# Substitutions in a minibinder against the methyltransferase RsmD

Target, the 16S rRNA methyltransferase RsmD from a Clostridiaceae bacterium: MPKVIAGSARGRKLKAPPGERTRPTGARTKEAMFSAIEARLNLDYIRVLDLFAGSGQLGIEALSRGANYCVFVEQQRRTAGIIRENLALCGLQDRSKVFPTRVQVALNVLGRENSSPFDLVLLDPPYKDVPHLWPEIFQSLVKNKLLRAGALIVMEHDKEFEGMDFVTDLKLLKRCQYGNAMLSFSIYTPL

Starting binder, 64 residues: EDEILEKLRRKFSGFDEEGFEILYMIYEVVIEYREEDMDDEEVEEEAEDLFEVYFEEYEEEKSR

Predicted complex (target, then binder):
């Protein structure tokens, strides 16, 4: 059961959907992730994009720690409803938007409405889909002007995935392993 | 071509031109990224779910 670790909503227990596609990030992994994020990025006043959001635990953690706004994308309608319930439990609904749709659709709708760029992008796609999804997602983020220069991109993937290496305009900062899960931290460096 | 869009317009027929422009924009994106295994009901459902995200904002502004 995911729990908010720090910030205004700390200690809140979040509803989680059952099943493999929405597996929650463990508390130790989430603490390590946000420790690394905060070493590099002040969360106050930032905009966060939580792709493949599941229960919303990562985006909610960012909001609890001071982020100004978070957009959550979760294709499964029932799971997107769980995110909305969790946001209400934490008093965070006014600083959020939940897109119950495929990531590509959400990114292009955000582009068409001229959304302000994001400072932090969190990705936790199904491991088998990562190699096919990531290149297209990154292209869509850039095309739709959704990344601020210096934006931090954090992706959970299996240890066999290497597609964050050698990406134009993206600098891999570090890779952290937790069991079979890997976290890659990259910054967007357009130029 | 656009039996789906006409169904959506009828379902949300109480909206003005601004509301329809939002609905049309959403529908265009859903169609542009339509997967080969999506049937018409899935396309309609995704467009509807997305439009409802904007519906709450739209209704709040109109009711002020």
């Amino acid at each position: 059961m995911p729990k908010v670790i720090a910030g205004s909503a700390r200690g809140r227990k979040l509803k989680a959907p059952p099943g493999e596609r929405t597996r929650p990030t463990g508390a130790r992994t989430k603490e390590a992730m946000f420790s690394a994020i905060e070493a590099r990025l002040n969360l106050d006043y930032i905009r966060v994009l939580d792709l493949f959001a599941g229960s919303g635990q990562l985006g909610i953690e960012a909001l609890s720690r001071g982020a100004n706004y978070c957009v959550f994308v979760e294709q499964q309608r029932r799971t997107a409803g769980i995110i909305r319930e969790n946001l209400a439990l934490c008093g965070l609904q006014d600083r959020s938007k939940v897109f119950p749709t495929r990531v590509q659709v959400a990114l292009n709708v955000l582009g068409r409405e001229n959304s302000s760029p994001f400072d932090l992008v969190l990705l936790d796609p199904p491991y088998k889909d990562v190699p096919h999804l990531w290149p297209e997602i990154f292209q869509s983020l850039v095309k739709n002007k959704l990344l601020r220069a210096g934006a931090l991109i954090v992706m959970e993937h299996d240890k066999e995935f290497e597609g964050m290496d050698f990406v134009t305009d993206l600098k891999l900062l570090k890779r952290c392993q937790y069991g079979n899960a890997m976290l890659s931290f990259s910054i967007y460096t357009p130029l | 071509e656009d039996e789906i869009l006409e169904k959506l317009r009828r379902k949300f027929s109480g909206f003005d031109e601004e509301g329809f422009e939002i609905l049309y924009m959403i529908y265009e994106v859903v169609i542009e990224y339509r997967e080969e295994d999506m049937d018409d009901e899935e396309v309609e459902e995704e467009a509807e779910d997305l439009f409802e995200v904007y519906f709450e904002e739209y209704e709040e502004e109109k009711s002020r």

The site on the target comprised a hydrophobic patch (Phe99, Pro100, Val105, Val109), polar residues including Thr101 and Asn108, and a basic rim (Arg77, Lys97, Arg102, Arg112). The binder met it with helices 2 and 3 and the loop between them. All structures and changes in binding were computed, not measured. Each mutant was made from the best design up to that point, called the template.

## 1. Y33N

In a word, the prediction for Y33N was better. On binder helix 2, Tyr33 had leaned against the target's Gln104 and Asn108, hydrogen-bonding to Asn108 and Lys143. Asn33 gave up Gln104 and Lys143, kept the Asn108 bond and a backbone bond to Arg102, and settled against Val105. A compact amide apparently fitted this polar edge better than a ring. This mutant became the template.

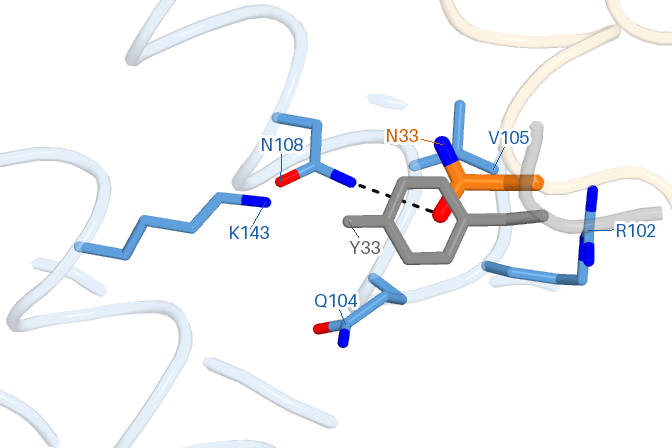
Y33N beside the target's Arg102, Gln104, Val105, Asn108 and Lys143, with the old side chain gray, the new one orange and target residues blue. Here and below, any dashes link polar atoms that lie close in one sampled model; the text follows the consensus of the predictions, so the two can differ.

## 2. V30E and N33Y

Predicted affinity after V30E and N33Y stood below the template's, and the mutant could not be placed reliably. Restoring Tyr33 undid the previous gain, but the starting binder had docked with that tyrosine. Suspicion therefore also fell on Glu30, which put a charge where valine had grazed the target's Arg102 and Val105. Neither was kept.

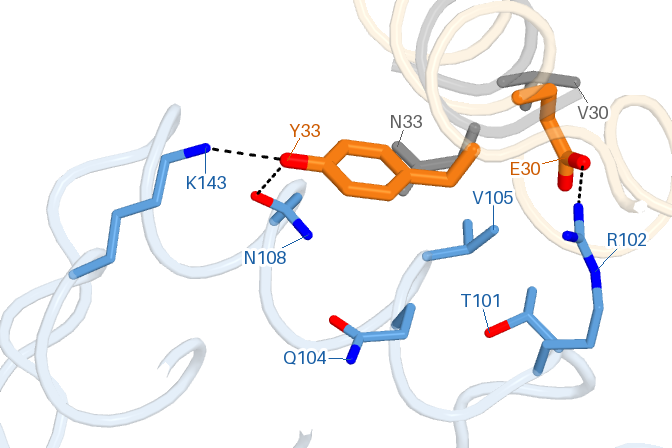
N33Y and V30E near the target's Arg102, Val105 and Asn108.

## 3. D37G

With D37G, affinity was expected to fall sharply, and no dependable binding mode emerged. Asp37, in the binder's loop, had made no lasting target contact, so contacts did not explain the loss. Glycine may have loosened the connection between the binding helices. Asp37 stayed.

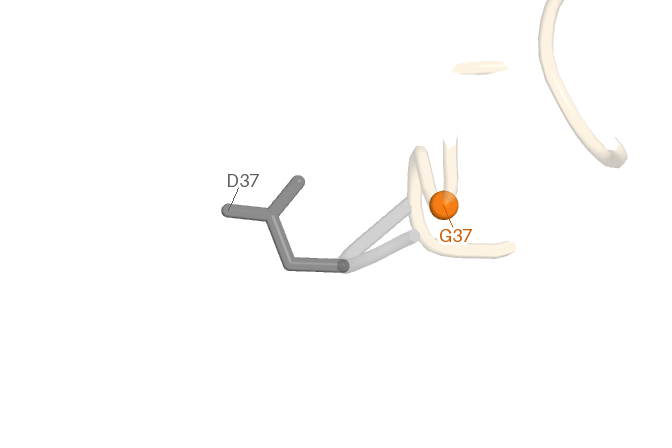
D37G, laid onto the template's pose, with no target residue close enough to draw.

## 4. L50F

L50F against the template: the predicted advantage went to the template. Leu50, on binder helix 3, had rested on the target's Phe99 and Thr101, whereas the Phe50 mutant had no trustworthy placement. The rigid ring was probably too bulky for that space, and leucine was retained.

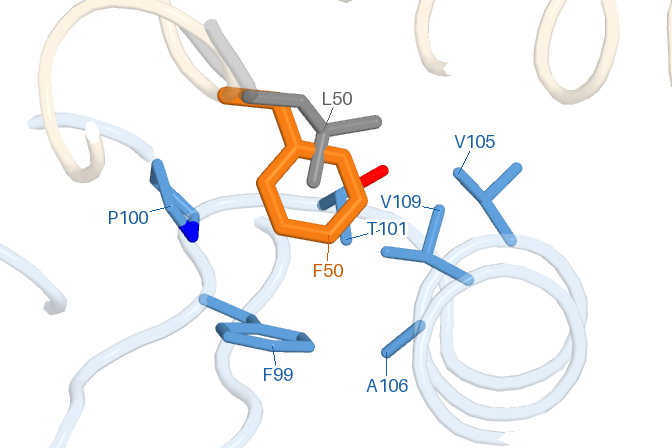
L50F among the target's Phe99, Thr101, Val105 and Val109.

## 5. E36P, E45Q and S63A

E36P, E45Q and S63A were tried together, and modelled binding rose. Binder positions 36 and 63 were out of contact before and after. Gln45 only brushed the target's Arg77, as Glu45 had in the template, while the binder's Asp49 gained close contact with that arginine. Proline may have stiffened the loop, and alanine suits a helix, but no single substitution could be credited. All three were carried forward.

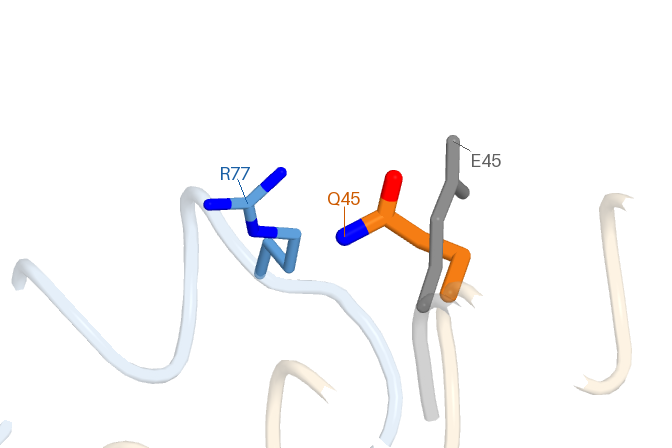
E45Q beside the target's Arg77.

## 6. E35K, M38A and L50A

The one-word forecast for E35K, M38A and L50A was worse. In the binder's loop, Lys35 still lay against the target's Arg102 but replaced a salt bridge with like charges, and Ala38 lost methionine's faint contact there. Ala50 no longer reached Phe99 and scarcely met Thr101, and the binder's Asn33 came off Val105. Repulsion and an underfilled interface were both plausible causes. The template stood.

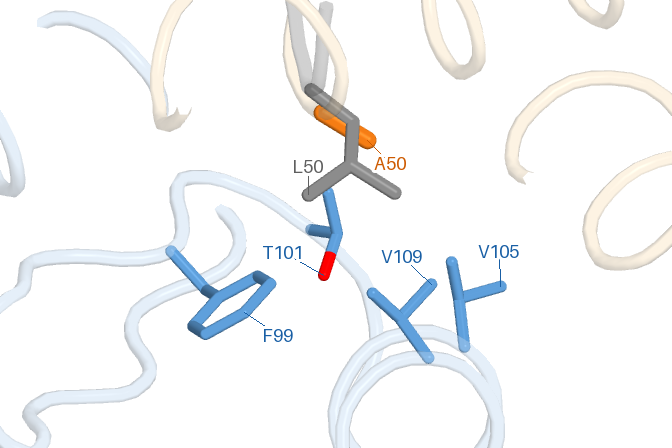
L50A facing the target's Phe99, Thr101, Val105 and Val109.

## 7. M38F and E46K

After M38F and E46K, predicted affinity lay far below the template's, with no credible docked structure. Glu46, on binder helix 3, had nestled against the target's Thr101 and Val105 and formed a salt bridge with Arg102. Lysine would be expected to repel that arginine, although a ring at nearby binder position 38 could also have interfered. Both were discarded.

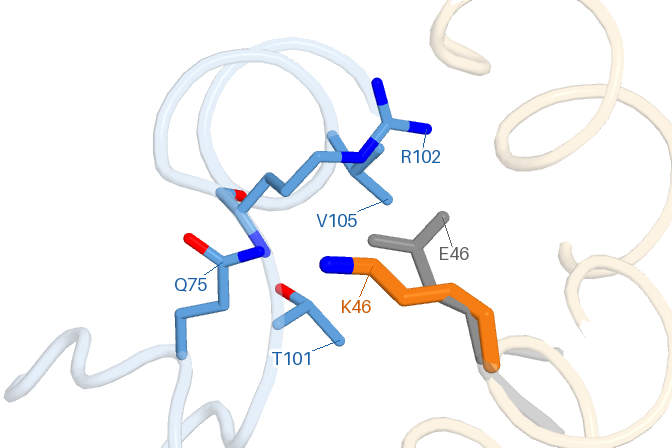
E46K, laid onto the template's pose, near the target's Gln75, Thr101, Arg102 and Val105.

## 8. E35L and L50V

Given E35L and L50V, affinity was predicted to increase. Leu35 traded a salt bridge for nonpolar contact with the target's Arg102, and Val50 preserved leucine's contacts with Phe99 and Thr101. The binder's Glu46 gained a hydrogen bond to Thr101, though Asn33 lost touch with Val105.

The pair's effects could not be separated, but the Glu35 salt bridge was evidently dispensable. Unlike lysine, leucine could lie along the arginine without repelling it, and unlike alanine, valine still reached Phe99. Both entered the template.

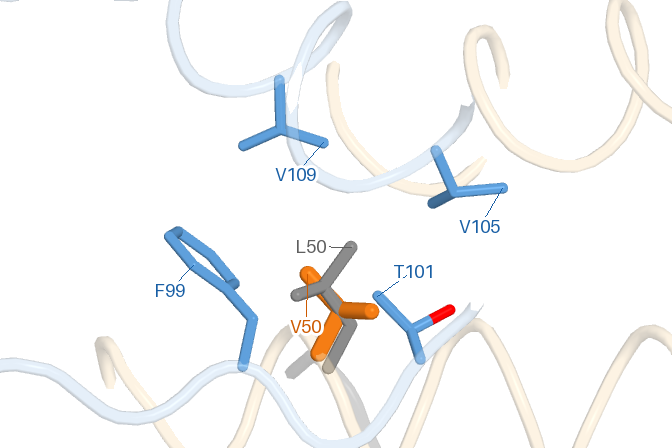
L50V with the target's Phe99, Thr101, Val105 and Val109.

## 9. F15L and I22T

Between the template and the mutant with F15L and I22T, computed binding favored the mutant. Neither position 15, in a binder loop, nor 22, on helix 2, held a target contact before or after. The interface offered no explanation, though smaller side chains might have adjusted the binder's own packing. Both were kept.

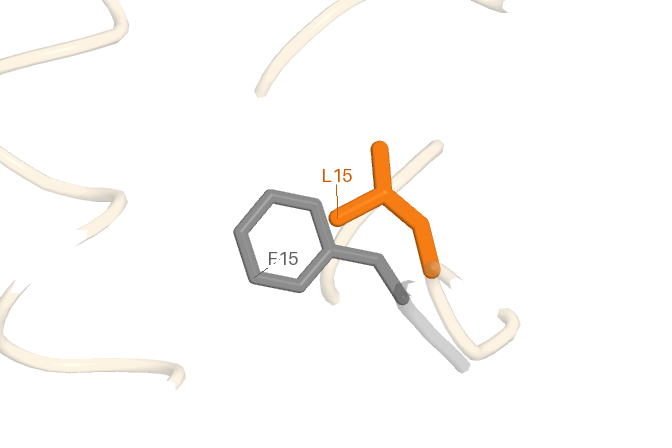
F15L, with no target residue close enough to draw.

## 10. M38D

When M38D was tried, modelled binding dropped. Aspartate, like methionine, only skimmed the target's Arg102 and formed no salt bridge, while the binder's Asn33 regained Val105. These contacts did not account for the decline; perhaps methionine helped support the loop. Met38 remained.

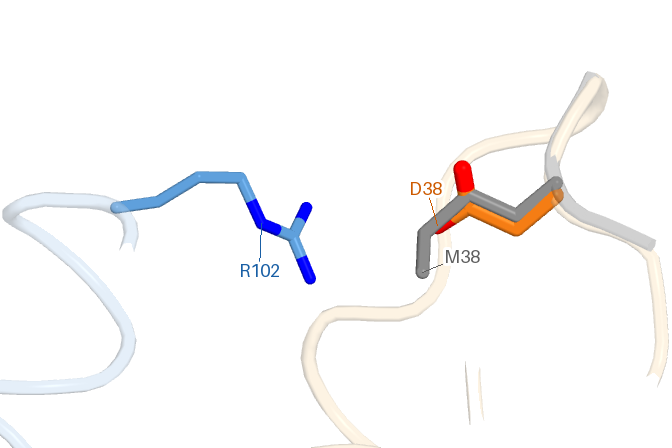
M38D beside the target's Arg102.

## 11. E46W

E46W could be summed up as much worse in predicted binding, and its position on the target was uncertain. Tryptophan removed the carboxylate from a binder residue that had hydrogen-bonded to the target's Thr101 and paired with Arg102, and it added considerable bulk. Together with the Lys46 mutant, this suggested a need for a modestly sized acid here. Glu46 was retained.

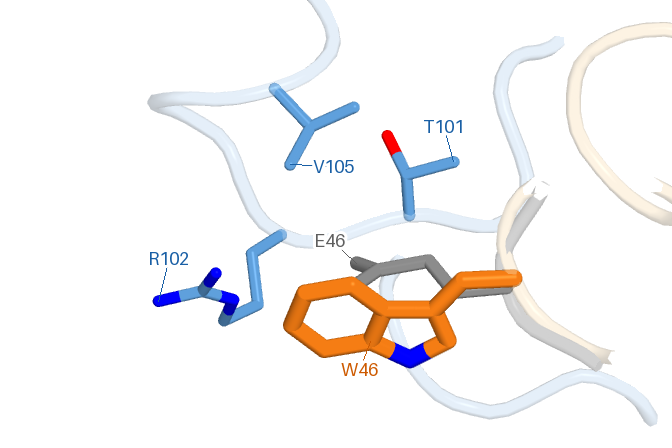
E46W against the target's Thr101, Arg102 and Val105.

## 12. E28D and E32L

E28D and E32L left predicted affinity far beneath the template's. Both glutamates, a turn apart on binder helix 2, had formed salt bridges with the target's Arg112; their replacements hardly reached it. Aspartate kept the charge but was presumably too short, and leucine had no charge to offer.

The binder's Met25 also lost Val109, and Glu46 its bond to Thr101. New helix 3 contacts with the target's Arg77, Val105 and Val109 did not compensate, and the mutant was dropped.

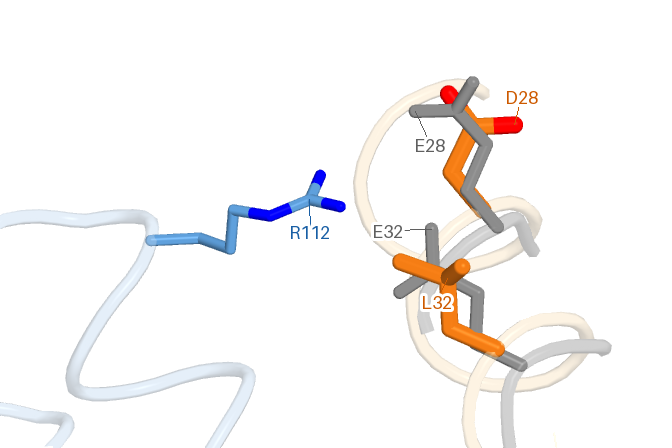
E28D and E32L beside the target's Arg112.

## 13. E52Q and Y58S

With E52Q and Y58S, affinity was expected to increase. Both lay on binder helix 3, without persistent target contacts in either form. Nearby, the binder's Glu57 recovered a salt bridge to the target's Lys97, seen in the starting complex, while Val53 slipped off Phe99. A small repositioning of the helix may have been responsible. The pair joined the template.

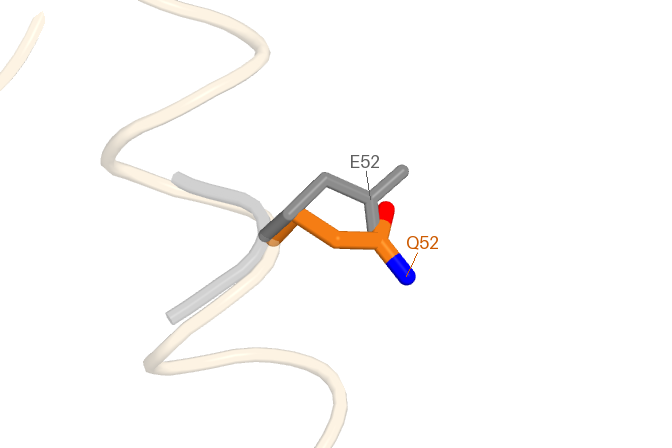
E52Q, with no target residue close enough to draw.

## 14. E6R and E17A

The mutant with E6R and E17A against the template: roughly a tie in predicted binding. These positions, on binder helices 1 and 2, stayed clear of the target throughout, which probably explained why the changes in charge mattered so little. The template was unchanged.

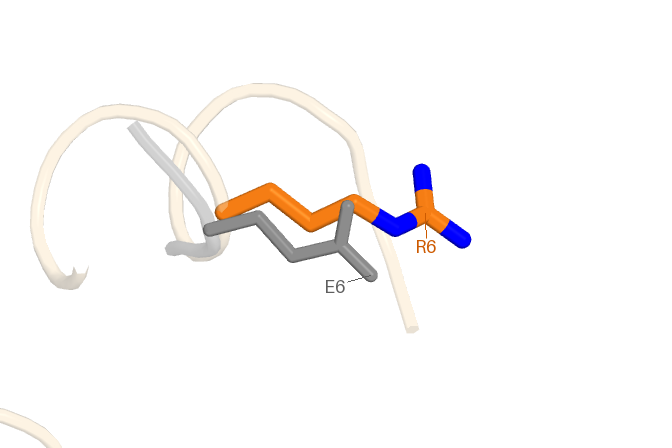
E6R, with no target residue close enough to draw.

## 15. M25D and D49F

M25D and D49F were tried, and modelled binding fell steeply. On binder helix 2, Met25 had covered the target's Val109 and lain along Arg112; Asp25 gained a salt bridge to the arginine but abandoned the valine. On helix 3, Phe49 leaned on Arg77 in place of aspartate's salt bridge. Either loss could have dominated, and the new ion pair did not rescue the mutant. Neither was kept.

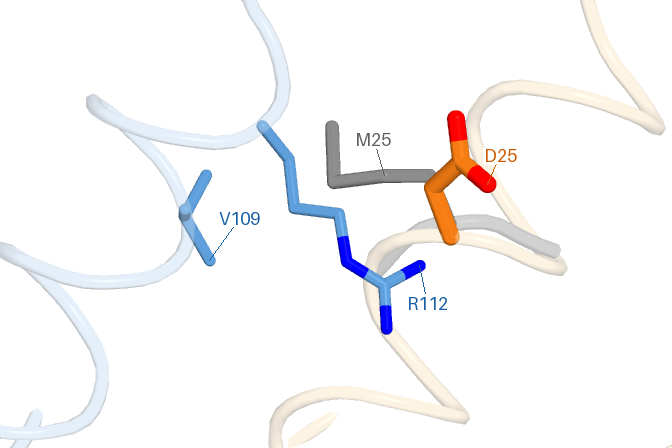
M25D near the target's Val109 and Arg112.

## 16. V29N and V50N

The predicted verdict on V29N and V50N was far worse, with no convincing complex. The binder's Val29 had sat among the target's Val105, Asn108, Val109 and Arg112, and Val50 against Phe99 and Thr101. Asparagine is similar in size, but burying its amide on a largely nonpolar surface would probably cost hydrogen bonds to water. Both valines stayed.

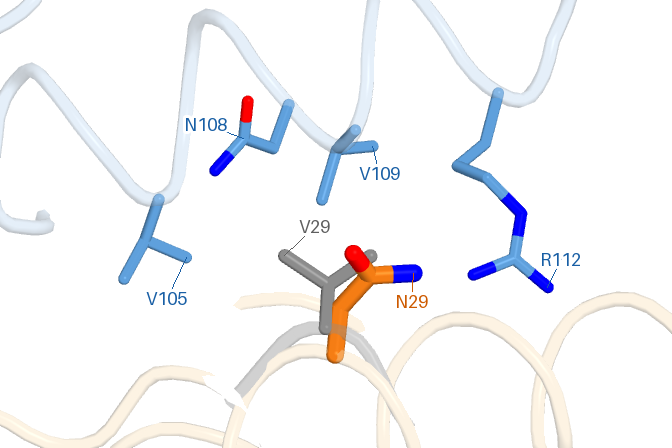
V29N, laid onto the template's pose, among the target's Val105, Asn108, Val109 and Arg112.

## 17. E28I and E57K

Computed affinity after E28I and E57K stood far below the template's. The binder's Ile28 lost the salt bridge to the target's Arg112, and Lys57 lost the one to Lys97, whose charge it now shared. The binder's Ile26 also parted from Val109. Removing acidic partners from both helices was the likely cause, and the mutant was set aside.

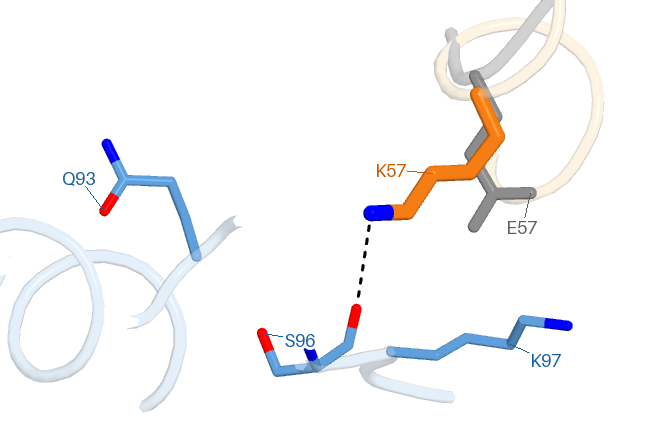
E57K near the target's Gln93, Ser96 and Lys97.

## What this target wants

The best design was mutant 13, carrying F15L, I22T, Y33N, E35L, E36P, E45Q, L50V, E52Q, Y58S and S63A. It was predicted to bind far better than the starting binder, through a confidently modelled interface.

Final binder: EDEILEKLRRKFSGLDEEGFETLYMIYEVVIENRLPDMDDEEVEQEAEDVFQVYFEESEEEKAR

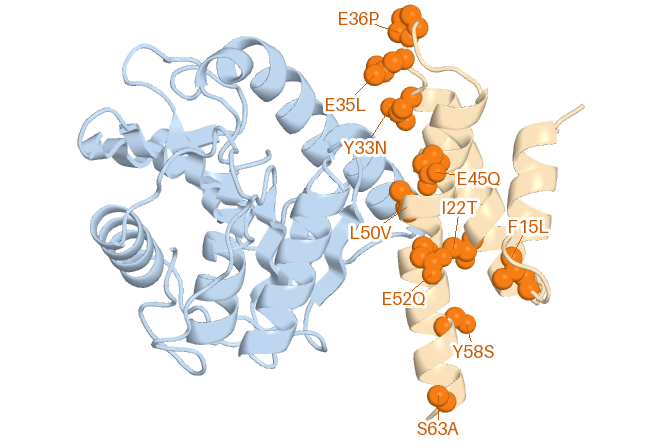
The final complex, with the target pale blue, the binder pale orange and side chains that differ from the start as orange spheres.

The predictions favored a nonpolar center, with the binder's Met25, Ile26, Val29, Val50, Val53 and Tyr54 covering the target surface from Phe99 and Pro100 to Val105 and Val109. Position 50 appeared to suit a medium-sized aliphatic side chain. At the edge, a small amide at binder position 33 bonded to the target's Asn108, and leucine at 35 was accommodated against Arg102.

Around that center, the models favored acids that could reach the target's basic rim: Glu28 and Glu32 for Arg112, Glu46 for Arg102, Asp49 for Arg77 and Glu57 for Lys97. They argued against shortening, neutralizing or reversing those acids, or making the center polar, although most of that evidence came from combined substitutions. Single substitutions specifically disfavored the large rings tried at binder positions 46 and 50, glycine at 37 and aspartate at 38.